# A Minibinder for a Paenibacillus Glycosyl Transferase Family 28 Protein

The starting design was a 64-residue minibinder with three helices, set against a glycosyl transferase family 28 C-terminal domain-containing protein from Paenibacillus. All structures and binding effects here are computed predictions, and experiments might show something different.

Target sequence: MIFVTVGSQRFPFPRLFQMVDQLIRDRVITGKVIAQVGYTDYQSDNMDIHQFLQESEMKECIRNSDIIVTHAGIGTITQCLESGKKIIVVPRKRELGEHVDNHQIEIANVFRDKKLITVANSQQEIQTIIEHMDSIHLQNYVRPESELVLALKQYVDQL

Starting binder sequence: MTAAEELLDILAIFEPEYLENKNNPDGLIKFFEKFITILEGDDDADFSEEIEILKQMIEIVKSQ

Backbone model:
């Protein structure tokens, strides 16, 4: 099963669902697809479409998925990483009206550089990642004991 | 999990940028301000408590 989600972001993200929908039509994606579309006005006979999911339903979709396709929202990425699932992140672009700024691109790059996620910016890149998913080795998400963590604990203790 | 613990989990991923700025108070303030902007634009969760903690961290840095 593939779970496609855009979180609760108010900006529409139809490009994500259009790319996934085309990959289903191209038979690159052949299993069940559940899509949580949020504020995106999108309809498809190829996906099980939900506007919003309760927290328990979101956790169940994540747990039952083999692959998660999502945007570069920090809340969504961290929730998906806690599950240990393989994640394809498509960052939203301000120039396409998908977000207030381009911080999702930076977020996606940082998580990818740590080998925590895969990043795709096009339908072809999603296809390539899916076709090679078994050979992609991602790191488990573990908060390190690090200089930053120790410093932040010190700041938090002063509050 | 507390808001402070959640914030630590988020910021730990960006440790290289923290390390580049840790000895420059203006740079460190800009690092924290960037995350206020990121979390304000991220509607996936309610980050109001985390944003308030970041604002307080900025004030601690300014007081030093």
């Amino acid at each position: 099963m593939i779970f496609v989600t855009v979180g609760s972001q108010r900006f529409p993200f139809p490009r994500l669902f259009q790319m996934v929908d085309q990959l289903i039509r191209d038979r690159v994606i052949t299993g069940k697809v559940i899509a949580q579309v949020g504020y995106t006005d999108y309809q498809s006979d190829n996906m099980d479409i939900h506007q919003f999911l309760q927290e328990s339903e979101m956790k169940e979709c994540i747990r039952n998925s083999d692959i998660i396709v999502t945007h570069a929202g920090i809340g969504t990425i961290t929730q998906c990483l806690e599950s240990g699932k393989k994640i394809i992140v498509v960052p939203r672009k301000r120039e396409l009206g998908e977000h207030v700024d381009n911080h999702q691109i930076e977020i996606a790059n940082v998580f990818r550089d740590k080998k925590l996620i895969t990043v795709a910016n096009s339908q072809q890149e999603i296809q390539t990642i899916i076709e090679h998913m078994d050979s992609i080795h991602l790191q488990n998400y573990v908060r390190p004991e690090s200089e930053l963590v120790l410093a932040l604990k010190q700041y938090v203790d002063q509050l | 999990m507390t808001a402070a613990e959640e914030l630590l989990d988020i910021l730990a991923i960006f440790e290289p940028e923290y390390l580049e700025n840790k000895n420059n108070p203006d740079g460190l303030i800009k690092f924290f301000e960037k995350f206020i902007t990121i979390l304000e634009g991220d509607d996936d969760a309610d980050f109001s408590e985390e944003i308030e903690i970041l604002k307080q961290m900025i004030e601690i840095v300014k007081s030093q």

The binder's first helix lay across target Ile74, Val110 and Phe111 and reached the target's C-terminal stretch, from Tyr141 onward. Its second helix passed target His103 and Glu106, then led into an acidic loop beside target Ser8 to Arg10 and Gly73 to Thr76. Its third helix rested against the end of the target chain, around Tyr155.

## The acidic loop and second helix

The first design carried Asp44→Asn in the binder's loop. The aspartate had hydrogen-bonded to target Ser8, His71 and Thr76 and lain against Gly75. Predicted affinity was similar to that of the starting design, which was retained. The asparagine made no consistent contact with the target, and the contacts do not explain why losing those bonds cost so little.

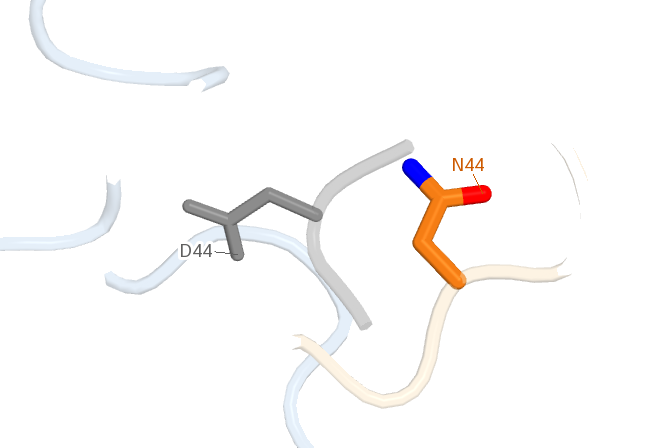
Asp44→Asn is shown with the old binder laid onto the new pose, the old side chain gray and the new one orange; target residues, blue in close-ups, are too distant to be drawn here. The close-ups each come from a single predicted structure, whose polar contacts are dashed; a bond that most other predictions lack is treated as absent in the text.

Ile38→Gly removed a second-helix side chain that had rested against target Ile74 and His103. With this edit, modelled binding worsened, and the isoleucine stayed. The variant could not be placed reliably on the target, so its contacts are unknown. Glycine offers no side chain to bury and tends to loosen helices, either of which may have mattered.

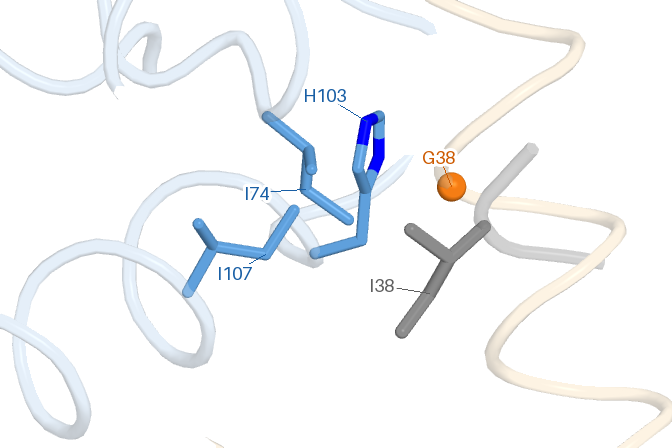
Binder edit Ile38→Gly is shown with target Ile74, His103 and Ile107.

## Along the first helix

Phe14→Trp enlarged an aromatic residue in the first helix that had touched target Val110. Against the best design so far, the variant was predicted to bind far more tightly, and the edit was carried forward.

The tryptophan reached target Ile74, Ile107, Val110 and Phe111 and formed a hydrogen bond with Glu106. Its larger ring system probably filled this hydrophobic patch more completely, while its ring NH supplied a donor that phenylalanine lacks. The gain came even though binder Asp9 lost its backbone hydrogen bond to target Tyr141, and binder Ile13 lost contact with target Lys114 and Tyr141.

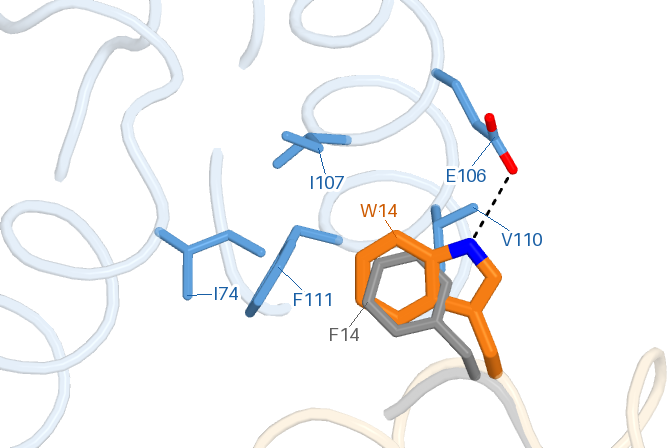
Binder edit Phe14→Trp is shown with target Ile74, Glu106, Ile107, Val110 and Phe111.

Next door, Glu15→Thr shortened a residue that had hydrogen-bonded to target Ser146 and the backbone of Glu147 while touching Ser146 and Leu148. Computed affinity was far lower than for the best design so far, and the edit was dropped. Threonine kept only the contact with target Leu148. Although it can form hydrogen bonds, it was probably too short to reach the glutamate's partners.

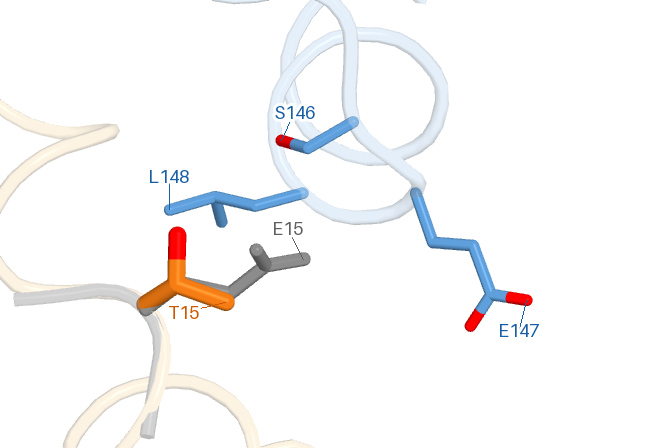
Binder edit Glu15→Thr is shown with target Ser146, Glu147 and Leu148.

## Where the second helix meets the loop

Gly41→Glu added a side chain at the end of the second helix, where glycine had made backbone hydrogen bonds to target Gln9 and His99. Predicted binding improved, and this design, carrying both Trp14 and Glu41, became the best so far.

The glutamate kept the backbone bond to target Gln9, lay against His99 and Val100, and hydrogen-bonded to His103. Binder Asp43 also gained contact with target Ser8. These additions apparently outweighed the cost of bringing a negative charge near target Asp101.

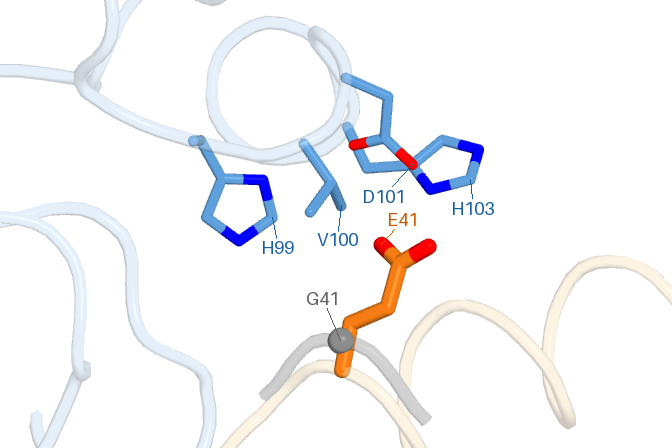
Binder edit Gly41→Glu is shown with target His99, Val100, Asp101 and His103.

Glu41→Asn then put a shorter, neutral residue in place of the one bridging target Gln9, His99, Val100 and His103. The variant was expected to bind more weakly than the best design so far, so glutamate remained. Asparagine touched only target His103, without a hydrogen bond, and binder Thr37 and Ile38 lost contact with that histidine. Removing the charge near target Asp101 seemingly did not repay these losses.

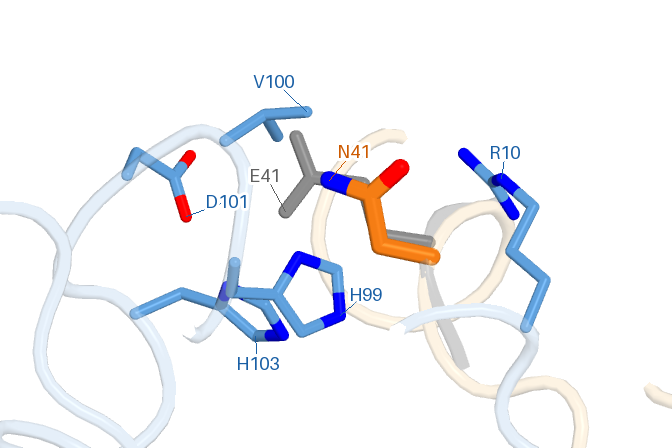
Binder edit Glu41→Asn is shown with target Arg10, His99, Val100, Asp101 and His103.

Farther along the loop, Phe47→Gly removed a ring that had covered target Ile74 and Gly75. Predicted affinity fell far below that of the best design so far, and the edit was discarded. Glycine had no lasting target contact, and binder Thr37 and Ile38 also came away from their partners. The ring may therefore have both buried target surface and braced the second helix.

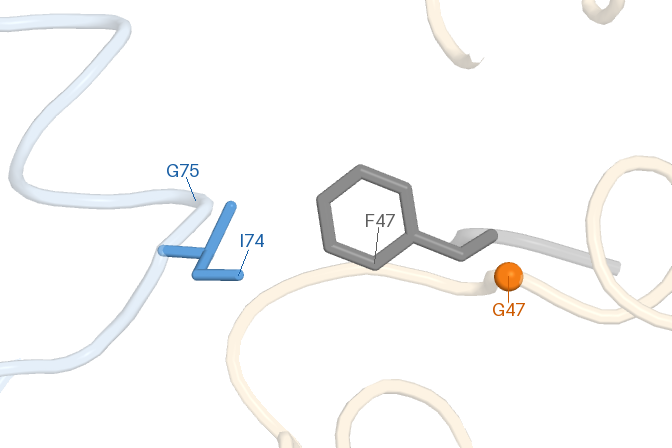
Binder edit Phe47→Gly is shown with target Ile74 and Gly75.

Asp43→Tyr replaced a loop residue that had touched target Ser8 and formed a salt bridge with Arg10. Modelled binding held about level, and the edit was not adopted. Tyrosine lay along target Ser8, Gln9 and Arg10, while binder Leu8 lost contact with target Lys153. Broader surface contact may have roughly offset the missing charge pair.

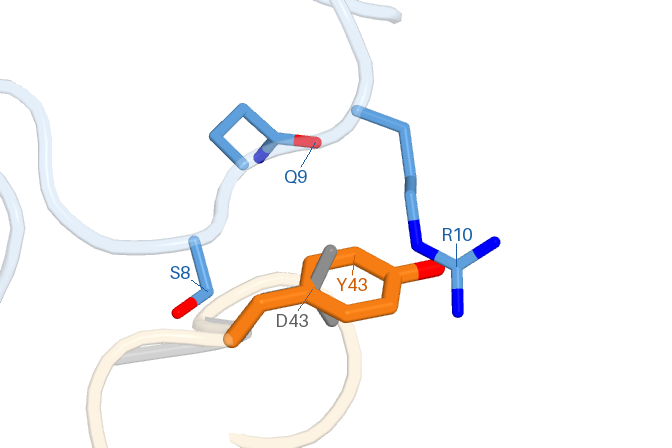
Binder edit Asp43→Tyr is shown with target Ser8, Gln9 and Arg10.

## Around target Arg143 and Ile74

Glu5→Lys reversed a charge early in the first helix, where the glutamate had made a backbone hydrogen bond to target Arg143. The variant was predicted to bind more weakly than the best design so far and was set aside. Lysine only grazed the arginine, and the hydrogen bond was gone. Repulsion between positive side chains is a plausible cause.

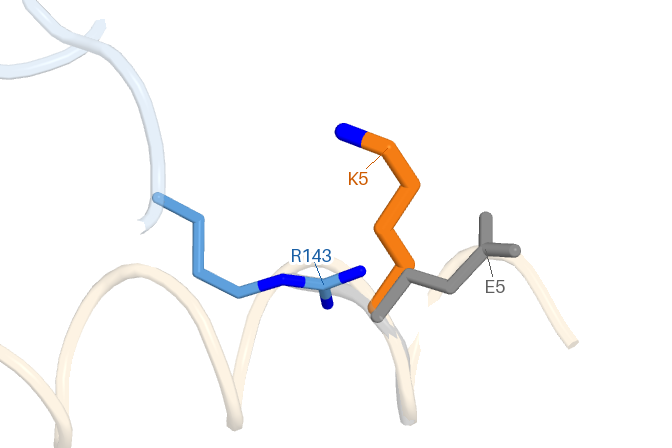
Binder edit Glu5→Lys is shown with target Arg143.

In the second helix, Leu39→Phe enlarged a residue that had only brushed target Ile74. Computed affinity was similar to that of the best design so far, which kept its leucine. Phenylalanine made fuller contact with target Ile74, and binder Ile38 exchanged target Ile107 for Ile74. The packing seems to have been rearranged with little net benefit.

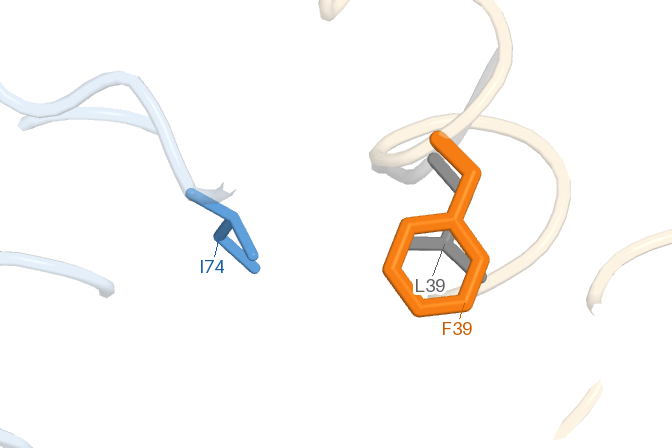
Binder edit Leu39→Phe is shown with target Ile74.

Ile10→Asn put a polar side chain at a first-helix position that had leaned against target Ile74. Predicted binding worsened greatly, and the edit was rejected. Asparagine still touched that residue, amid several contact shifts elsewhere. The likely problem was chemical: an amide pressed against a hydrocarbon side chain gives up hydrogen bonds to water and receives none from its new neighbor.

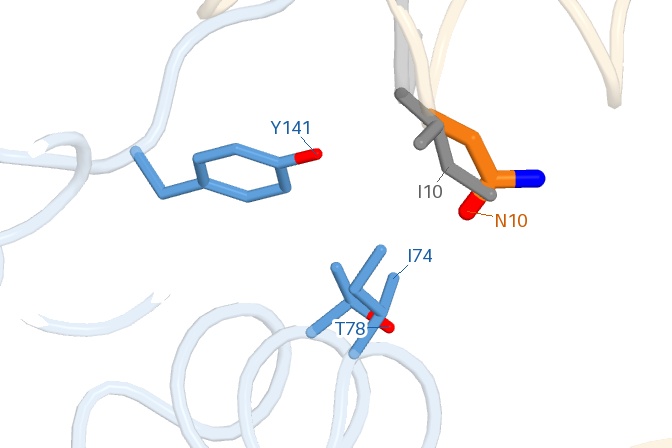
Binder edit Ile10→Asn is shown with target Ile74, Thr78 and Tyr141.

Ile38→Asn made the same substitution in the second helix, where the isoleucine now sat against target His103 and Ile107. The variant was expected to bind far more weakly than the best design so far and was not kept. Asparagine only skimmed target Ile74 and His103, and binder Trp14 lost its hydrogen bond to target Glu106. Together with the glycine result, this suggested that the position needed hydrophobic bulk.

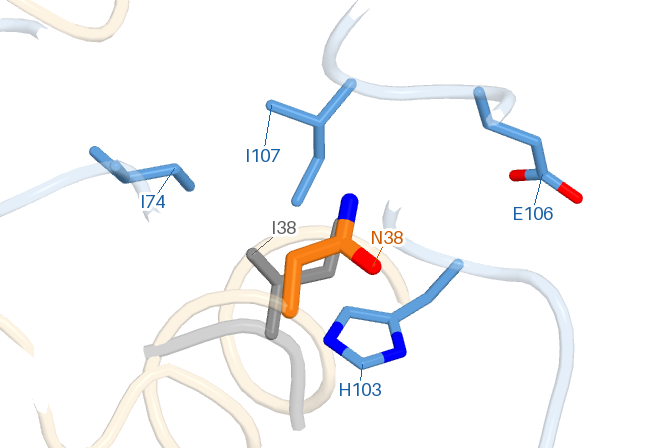
Binder edit Ile38→Asn is shown with target Ile74, His103, Glu106 and Ile107.

In the loop, Asp42→Trp replaced a residue that had nestled against target Gly73 and Ile74 and hydrogen-bonded to the backbone of Ile74 and Gly75. Modelled affinity was far lower, and the aspartate stayed. No trustworthy placement emerged for the variant, so any explanation is tentative. A small carboxylate suits the exposed backbone NH groups at the start of a target helix, a role that bulky tryptophan probably could not fill.

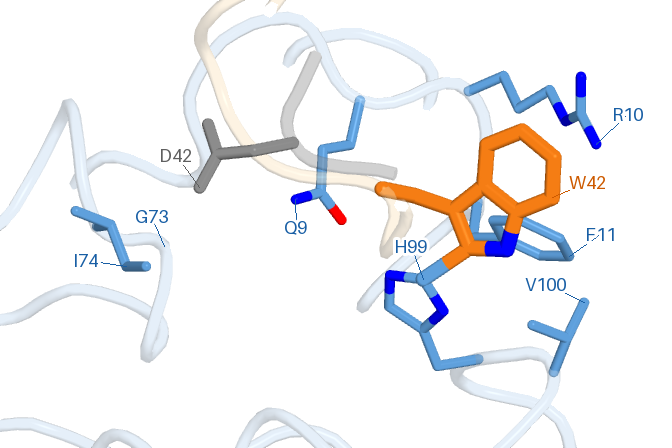
Binder edit Asp42→Trp is shown with target residues including Gln9, Arg10, Gly73, Ile74 and His99.

## Near target His103 and the C-terminal stretch

Glu41→Ile placed a branched hydrophobic residue where glutamate had bonded to target Gln9 and His103 and touched His99 and Val100. Computed binding worsened, and the edit was dropped. Like asparagine, isoleucine contacted only target His103, and binder Thr37 and Ile38 lost their hold on that residue. It probably lacked both the reach and the hydrogen-bonding tip of glutamate.

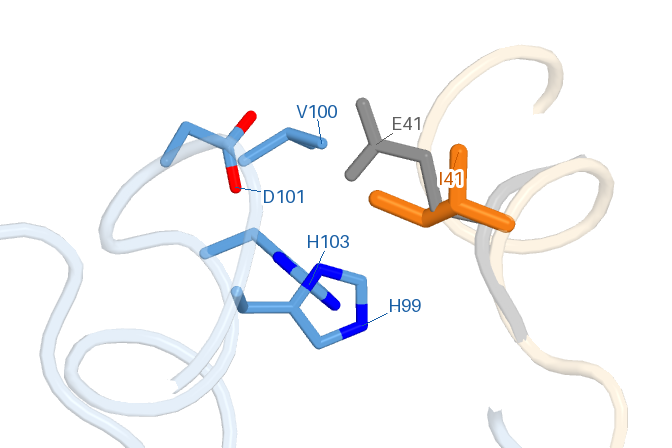
Binder edit Glu41→Ile is shown with target His99, Val100, Asp101 and His103.

In the first helix, Glu15→Ile replaced the residue that hydrogen-bonded to target Ser146 and rested on Leu148. The variant was predicted to bind far more weakly than the best design so far, which stood unchanged. Its position on the target was uncertain, leaving no dependable contacts to read. As with threonine, the loss of a long hydrogen-bond acceptor is a reasonable explanation.

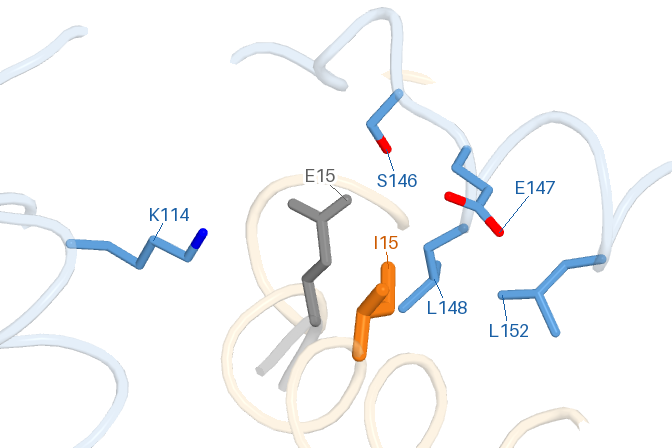
Binder edit Glu15→Ile is shown laid onto the earlier design's pose, with target Lys114, Ser146, Glu147, Leu148 and Leu152.

Glu5→Asp shortened the first-helix residue that made a backbone hydrogen bond to target Arg143, while preserving its charge. Predicted affinity was similar to that of the best design so far, and glutamate was retained. Aspartate kept the backbone bond and added a salt bridge to the arginine. Set beside the lysine result, this suggested that charge mattered more than length here, and that an extra salt bridge need not bring a gain.

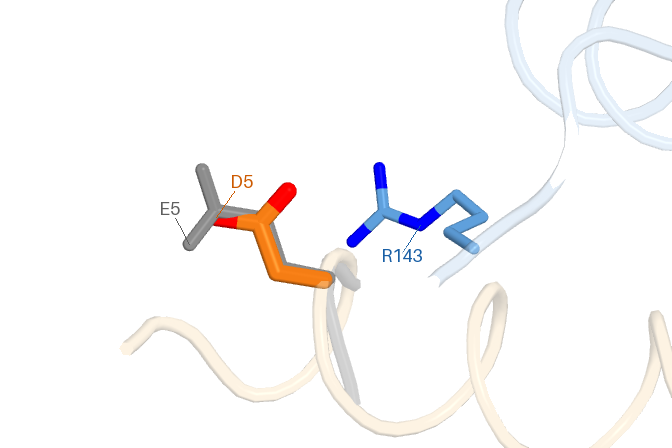
Binder edit Glu5→Asp is shown with target Arg143.

## The end of the second helix

Glu41→Tyr introduced an aromatic ring where glutamate had engaged target Gln9, His99, Val100 and His103. Modelled binding worsened sharply, and the edit was not kept. Tyrosine still touched target His99, Val100 and His103, but the hydrogen bonds to Gln9 and His103 were absent. Asparagine and isoleucine had lost the same bonds, so reach alone was apparently insufficient, and the ring's bulk may have added a penalty.

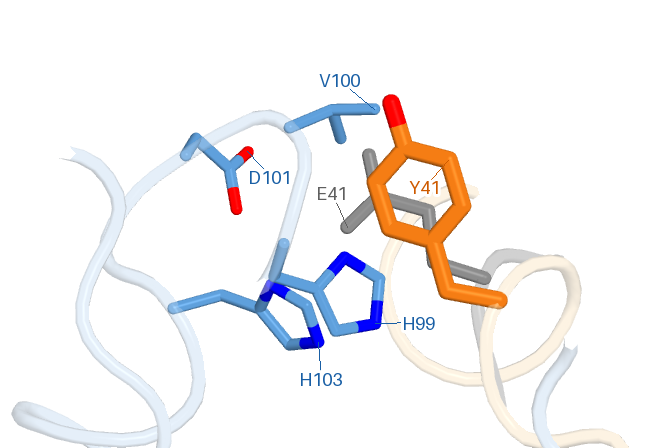
Binder edit Glu41→Tyr is shown with target His99, Val100, Asp101 and His103.

Leu39→Val trimmed the second-helix residue that had made glancing contact with target Ile74. The variant was predicted to bind far more weakly than the best design so far, and leucine stayed. Valine's contact was likewise marginal, so it does not explain the drop. However, binder Glu41 lost contact with target Val100, and binder Phe47 with target Gly75. Since phenylalanine was tolerated, a larger side chain here may have helped hold the helix and loop in place.

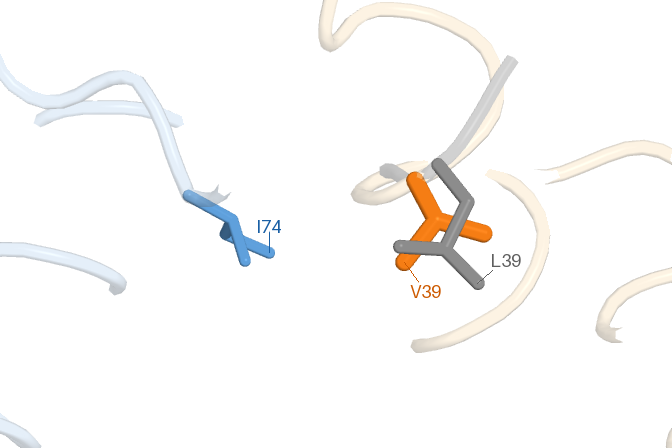
Binder edit Leu39→Val is shown with target Ile74.

## The whole interface

The best design overall carried Phe14→Trp and Gly41→Glu. It was predicted to bind far better than the starting design, and its interface was modelled with confidence.

Final binder sequence: MTAAEELLDILAIWEPEYLENKNNPDGLIKFFEKFITILEEDDDADFSEEIEILKQMIEIVKSQ

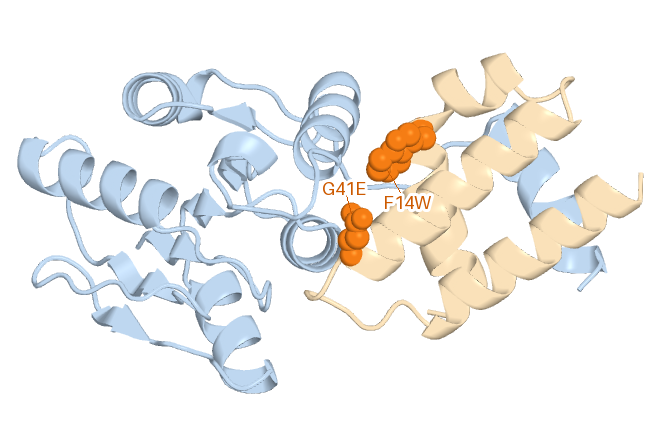
The whole final complex is shown with the target pale blue, the binder pale orange and the side chains that differ from the start as orange spheres.

For this target, the predictions favor hydrophobic cover over Ile74, Ile107, Val110 and Phe111. On the binder, that means tryptophan at position 14, which can also hydrogen-bond to target Glu106, supported by isoleucines at 10 and 38 and phenylalanine at 47. Position 39 suits leucine or phenylalanine, even though leucine has little direct contact.

Around that patch, they favor acidic residues of suitable length: binder Glu15 for target Ser146, binder Glu41 for target His103, and binder Asp42 for the target backbone at Ile74 and Gly75. Either acidic residue serves at binder position 5, opposite target Arg143. Binder positions 43 and 44 appear more forgiving, although only one alternative was tried at each.

The predictions argue against asparagine at binder position 10 or 38, glycine at 38 or 47, valine at 39 and a positive charge at 5. They also disfavor trading the carboxylates at 15, 41 and 42 for shorter neutral or hydrophobic side chains, even those that still touch the target.